User: The target is a DUF5615 domain-containing protein from Bacteroidota.

Target sequence: MNLLLDANISWRLIRLLTPHFEQIHHVEKCGLPIPASDIEIWNWAKANDAIIVTNDDDFYHFLAQKGFPPKIVLLRIGNQSTSHIQELIIRNRQQILALSESEQHGILEIV

Starting antibody Fv, numbered sequentially along each chain: VH: QVQLQESGPGLVKPSQTLSLTCSFSGFSLRKIGVKVGWIRQPSGKGLEWLAYIDSPDDKTYNPSLKSRLTISKDTSKNQVSLKITSVTAADTAVYFCARLRDKFPHYWGQGTLVTVSS VL: DIQMTQSTSSLSASVGDRVTITCRASQRITDRLAWYQQKPGKAVKLLIWYANILASGVPSRFSGSGSGTDYTLTISSLQQEDFATYFCQQSYGGPLTFGQGTKLEIK

Modelled complex:
């Protein structure tokens, strides 16, 4: 299972999440332009079977228009420490895995 | 749709090299994180993982067989190959190739029987 | 190497039965465990990965449970097409290793 962390999430999470997931990518560390456009992020995630992890609502428009894949994990949180974001993602790991297999749902919102 | 097909020699003499090819469709080895590997099953016995190769070209081998195994890929042909040197009757098995996701074989070929006999 | 043990090599059951197949790892493997179905003449099929995540297209009568060293595959109401051999497999550490299989036969 591949996660792609959006720019608003710290790239330091790559190392912190690696023990819990097979592959963790960040938009600033995966060969995309810096800054990457939302459509470039979407297309990269689709091509690589990656789930986009973001705190930004912009991918709702892409999901509604294009459908999934890719799948979206939306963090509905304010400003939070890297360690809190790490804990949220790890705590919801099984729900993220279930999302990856779902034929009916393209988004998981984490509060 | 993901499909994998093994091809092999059917019969190999002892001490020779066994060569296997996995041809696949519905995905590319250029895709980040794609792994293709080999698993074998001797008649009436369990499954034994042999090797896998991934997108940049990292190769991982079963340590008990590593000295006899060579895995390689041809990305343009959508093929992964395995060689096993110095075969004996213990290498008689059905050989499967598979696409792995998170080190779990997700999609398997039908398998090809290889018999080692004089 | 992590050894995977399926204590039952064959199991007889009837259509409609609830069936449980067990798998034990020689050390803790967290949830890095999968279940596979094998039928003669057909490709091996992934049923469950990460101990309890149902693979896409697999019927909901299949479920997985367990943690640490002890894992189970459950078929809630056995169907005719479910008679097969079932393997567990770990991807936690070392070489990938499989259980020896449990053959599920018609009673």
């Amino acid at each position: 299972m591949n996660l792609l962390l959006d720019a608003n999430i710290s790239w330091r999470l790559i190392r912190l999440l690696t023990p819990h997931f097979e592959q963790i990518h960040h938009v600033e560390k995966c060969g995309l332009p810096i800054p990457a456009s939302d459509i470039e992020i979407w297309n990269w995630a689709k091509a690589n079977d990656a789930i986009i992890v973001t705190n930004d609502d912009d991918f709702y428009h892409f999901l509604a228009q294009k459908g999934f894949p890719p799948k979206i994990v939306l963090l509905r949180i304010g400003n939070q420490s890297t360690s809190h974001i790490q804990e949220l993602i790890i705590r919801n790991r099984q729900q993220i895995l279930a999302l990856s297999e779902s034929e009916q749902h393209g988004i998981l919102e984490i509060v | 749709q993901v499909q994998l097909q093994e091809s092999g020699p059917g019969l190999v003499k002892p001490s020779q090299t066994l060569s296997l090819t996995c041809s696949f469709s519905g995905f590319s080895l250029r895709k980040i994180g794609v792994k293709v590997g080999w698993i074998r099953q001797p008649s009436g016995k369990g499954l034994e993982w042999l090797a896998y190769i991934d997108s940049p070209d990292d190769k991982t081998y079963n340590p008990s067989l590593k000295s006899r195994l060579t895995i390689s890929k041809d990305t343009s042909k959508n093929q992964v190959s395995l060689k096993i040197t110095s075969v004996t009757a213990a290498d008689t098995a059905v050989y499967f190739c598979a696409r792995l996701r998170d080190k779990f074989p997700h999609y398997w070929g039908q398998g090809t029987l290889v018999t080692v006999s004089s | 190497d992590i050894q995977m043990t399926q204590s039952t090599s064959s199991l007889s059951a009837s259509v409609g039965d609830r069936v449980t197949i067990t798998c034990r790892a020689s050390q803790r493997i967290t949830d890095r465990l999968a279940w596979y179905q094998q039928k003669p003449g057909k490709a091996v099929k992934l049923l469950i990965w990460y101990a309890n995540i149902l693979a896409s297209g697999v019927p909901s009568r299949f479920s997985g449970s367990g943690s640490g060293t002890d894992y189970t595959l459950t078929i809630s109401s056995l169907q005719q097409e479910d008679f097969a051999t079932y393997f567990c497999q770990q991807s936690y550490g070392g070489p990938l290793t499989f259980g020896q299989g449990t053959k599920l036969e018609i009673k």

Expert: All structures and binding outcomes here come from computation, not measurement.

User: Take H: and L: as the heavy and light chains, leaving target residues unprefixed. What does the first step, L:W49→Y, do?

Expert: It is predicted to be very harmful. This framework tryptophan lies against E101 and hydrogen-bonds to it, whereas the variant cannot be placed reliably. Tyrosine can also donate a hydrogen bond, but probably from the wrong position.

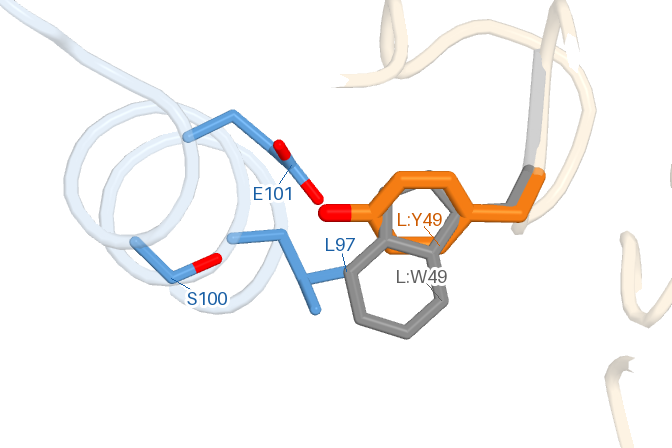
L:W49→Y overlaid on the parent's pose near L97, S100 and E101, with the old side chain gray, the new one orange and target residues blue. Each close-up shows one of several predicted models, with close polar atoms joined by dashes; the description keeps to bonds found in a majority of the models.

User: What about H:I32→L?

Expert: Predicted binding is much weaker. In CDR-H1, isoleucine nestles against W44 and N48, and its backbone hydrogen-bonds to N48. Leucine's contacts are uncertain, but since the two are the same size, branching likely matters.

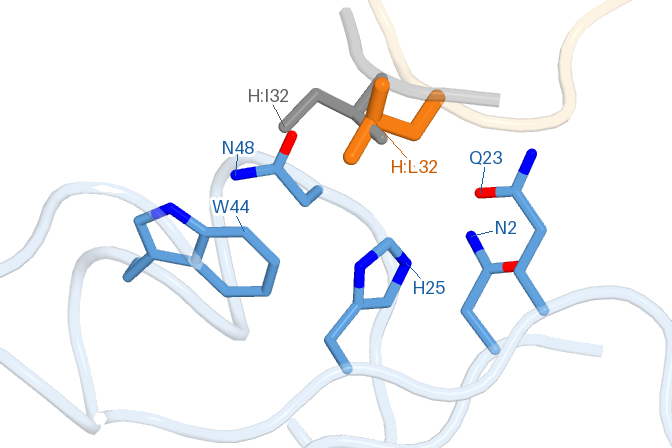
H:I32→L beside H25, W44 and N48.

User: How does L:Y50→T fare?

Expert: It is predicted to destabilize the complex greatly. The CDR-L2 tyrosine rests on R93 and L97 in a target helix. Threonine gives no dependable pose and is probably too short to cover that surface.

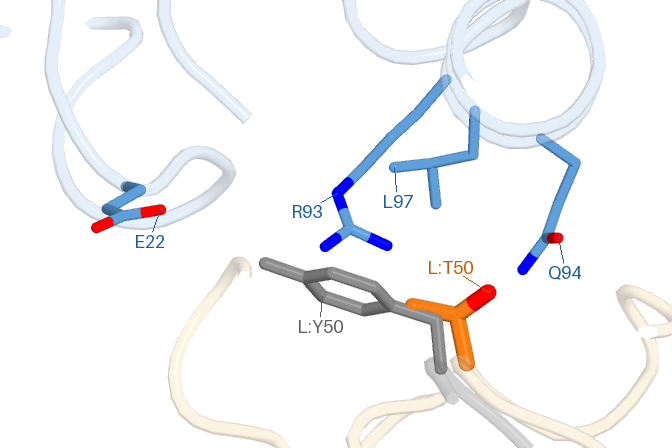
L:Y50→T with R93, Q94 and L97.

User: And L:I53→L?

Expert: This variant is a far poorer predicted binder. The CDR-L2 isoleucine fits against L97, A98 and E101. Leucine is similarly hydrophobic yet leaves the binding mode unresolved, suggesting that this patch selects for shape.

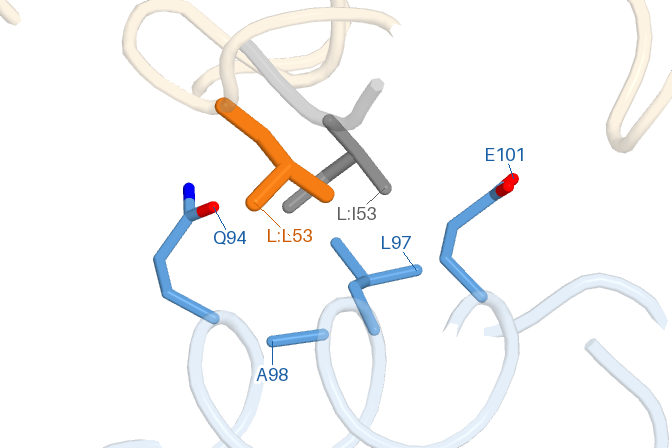
L:I53→L near L97, A98 and E101.

User: What happens with H:K35→N?

Expert: The mutation is predicted to be severely damaging. This CDR-H1 lysine only grazes Q23, and the shorter, neutral asparagine yields no trustworthy arrangement. The contacts do not explain so large a loss.

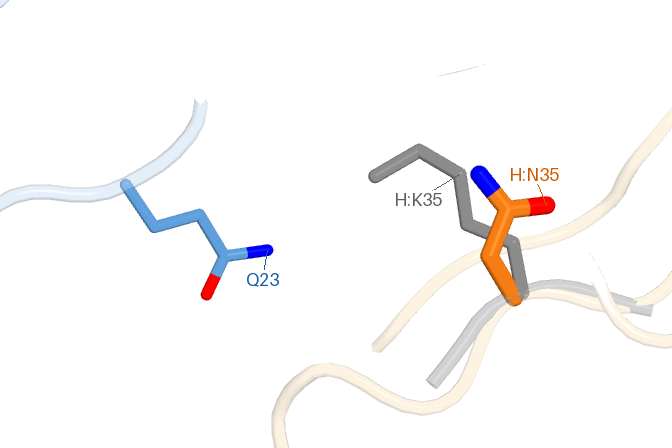
H:K35→N laid onto the parent's pose beside Q23.

User: What does L:R32→Y do?

Expert: Predicted binding is far weaker. The CDR-L1 arginine forms a salt bridge with E22, although it sits near the similarly charged R93. Tyrosine's placement is unclear; losing the charge or adding a rigid ring could be responsible.

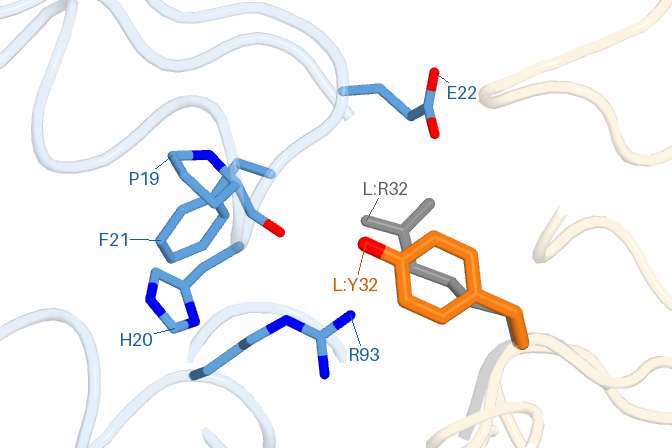
L:R32→Y superimposed on the parent's pose near F21, E22 and R93.

User: How about L:I53→W?

Expert: It is predicted to be highly harmful. No reliable complex emerges, and the bulky indole may not fit where isoleucine meets L97, A98 and E101. Together with the leucine result, this points to a narrow shape preference.

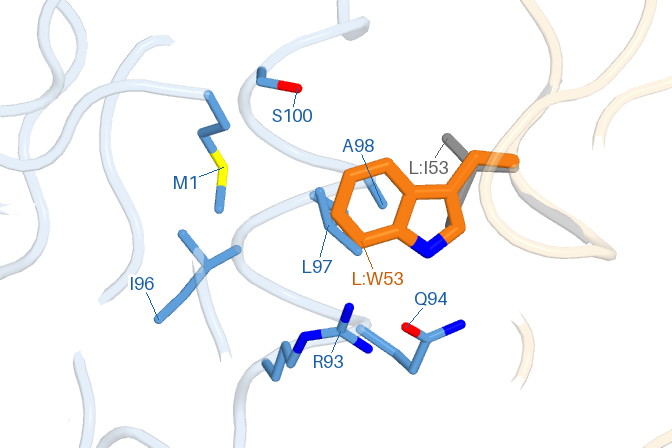
L:I53→W overlaid on the parent's pose among Q94, L97 and A98.

User: And H:G33→L?

Expert: This is a poorer predicted binder, though by less than the earlier variants. The CDR-H1 glycine just brushes Q23, and leucine's contacts cannot be assigned. A side chain here might crowd the target or restrict the loop. The starting design remains the parent.

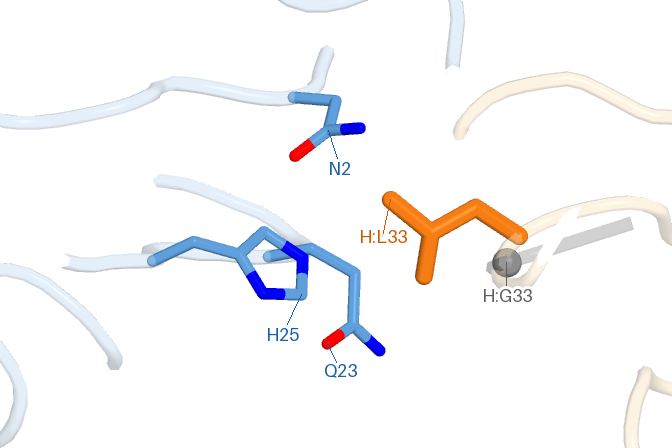
H:G33→L with N2, Q23 and H25.

User: What comes of H:K31→H?

Expert: It is predicted to be helpful, and the variant becomes the parent. In CDR-H1, histidine keeps lysine's packing against A47 and its hydrogen bond to that residue's backbone, but gives up the D49 salt bridge. Packing against N48 diminishes here and at H:I32. Meanwhile H:R101 gains a salt bridge to D49, which may outweigh those losses.

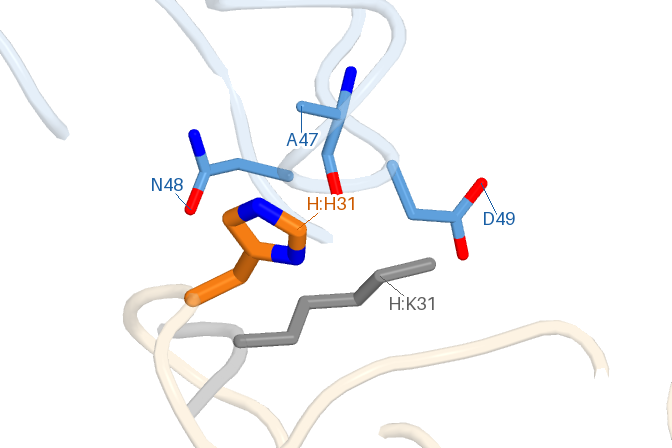
H:K31→H beside A47, N48 and D49.

User: On that parent, what does L:W49→R do?

Expert: It is predicted to destabilize the complex severely. Arginine could in principle pair with E101, but no credible pose replaces tryptophan's packing and hydrogen bond there. Since tyrosine also fares badly, the indole's particular geometry seems important.

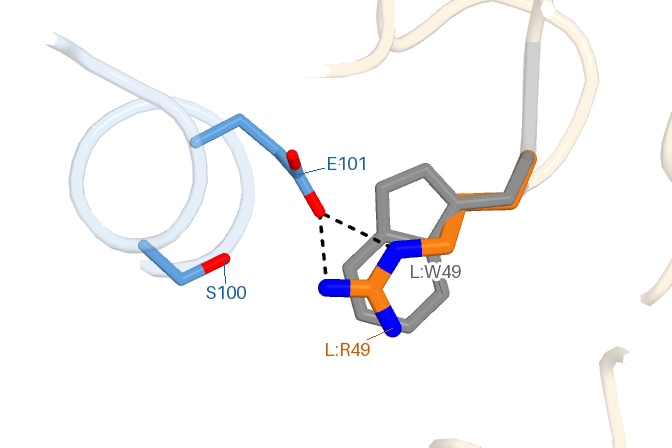
L:W49→R near S100 and E101.

User: How does H:R101→N turn out?

Expert: Predicted binding is much weaker. In the parent, this CDR-H3 arginine forms salt bridges with D49 and E101. The variant's position is uncertain, and asparagine presumably lacks the charge and reach to serve those acids.

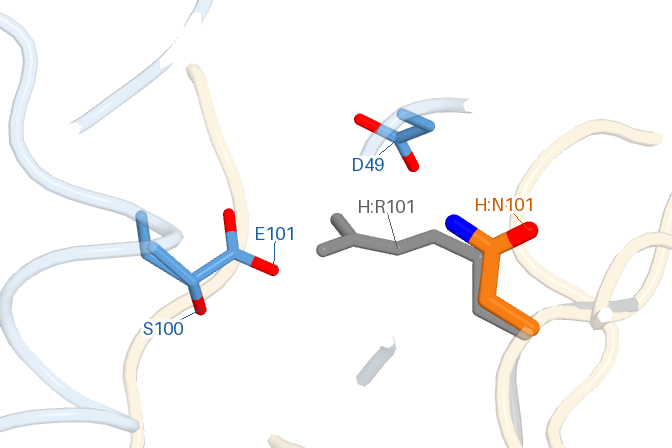
H:R101→N laid onto the parent's pose with D49, S100 and E101.

User: What about H:D102→Y?

Expert: This step is predicted to be very damaging. The CDR-H3 aspartate hydrogen-bonds to the backbone of M1 and sits against M1 and E22. Tyrosine removes a negative charge near E22 but gives no settled complex, perhaps because its ring cannot reproduce that compact fit.

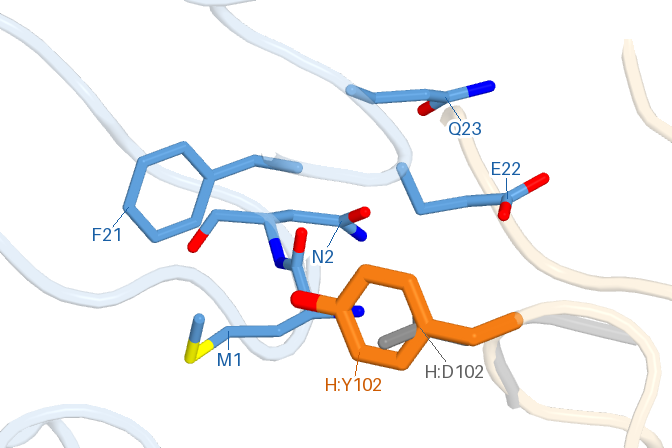
H:D102→Y superimposed on the parent's pose near M1, N2 and E22.

User: And L:R32→K?

Expert: Predicted binding is stronger, so the mutation joins H:K31→H in the parent. Lysine stays near R93 and, in this model, lacks arginine's salt bridge to E22, so the contacts do not account for the gain. Given the tyrosine result, a slimmer positive side chain may suit this site.

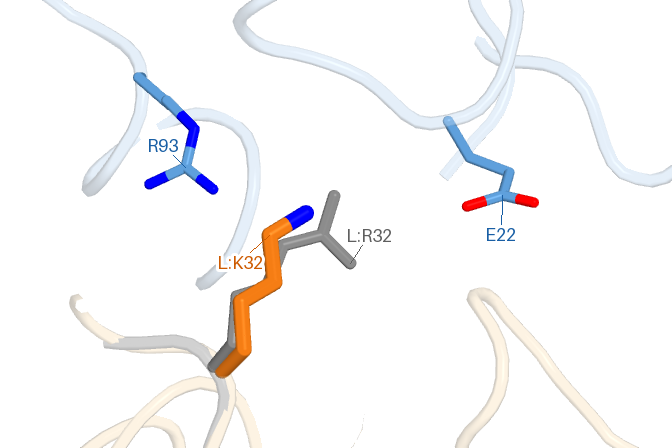
L:R32→K with E22 and R93.

User: What is the effect of L:A55→K?

Expert: It is predicted to stabilize the complex greatly and is carried forward. The CDR-L2 alanine scarcely reaches E101, while lysine lies along it and forms a salt bridge, a plausible source of the gain. Elsewhere, H:I32 gains packing against W44 and N48 and a backbone hydrogen bond to N2. H:H31 loses its packing, and H:R99 loses a salt bridge to D49.

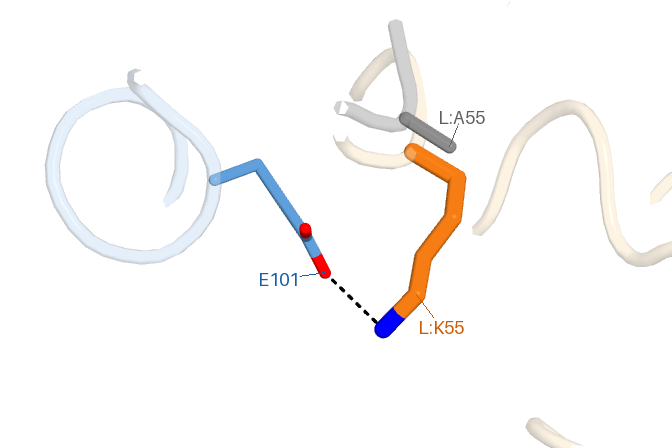
L:A55→K beside E101.

User: How does L:D31→N fare?

Expert: It makes a far poorer predicted binder than the parent. The CDR-L1 aspartate forms a salt bridge with R93, and the variant has no well-defined pose. Asparagine is nearly the same size but neutral, so the charge probably matters.

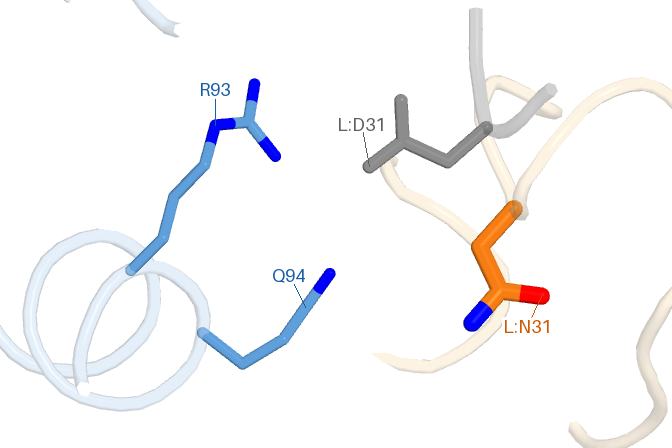
L:D31→N near R93 and Q94.

User: Which design is best overall?

Expert: The one combining H:K31→H, L:R32→K and L:A55→K. Its predicted binding is far stronger than the starting design's, and its interface is modelled with confidence.

Its sequence: VH: QVQLQESGPGLVKPSQTLSLTCSFSGFSLRHIGVKVGWIRQPSGKGLEWLAYIDSPDDKTYNPSLKSRLTISKDTSKNQVSLKITSVTAADTAVYFCARLRDKFPHYWGQGTLVTVSS VL: DIQMTQSTSSLSASVGDRVTITCRASQRITDKLAWYQQKPGKAVKLLIWYANILKSGVPSRFSGSGSGTDYTLTISSLQQEDFATYFCQQSYGGPLTFGQGTKLEIK

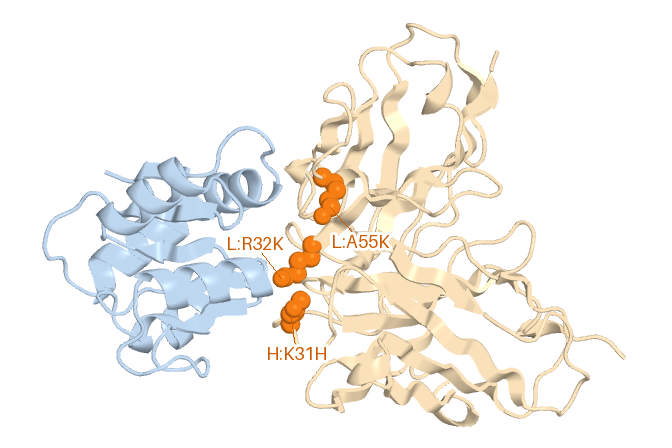
The whole final complex, with the target pale blue, the binder pale orange and the side chains that differ from the start as orange spheres.

User: What does this target want from a binder?

Expert: The predictions favor surrounding E101 with an indole at L:W49, a long positive side chain at L:K55 and a backbone hydrogen bond from L:S56, which also bonds to E103. The adjoining helix surface suits an aromatic ring at L:Y50 and a β-branched hydrophobe at L:I53, much as H25, W44 and N48 suit H:I32.

They also favor complementary charges: L:D31 pairs with R93, and L:K32 does reach E22 in the final model. Compact H:D102 holds the backbone of M1, and H:H31 is preferred over lysine. H:R101, H:K35 and H:G33 appear worth keeping, though they are not among the main final contacts.

The predictions argue against neutralizing the paired charges, swapping out the aromatics, reshaping either isoleucine even to leucine, or adding bulk at H:G33 or H:D102.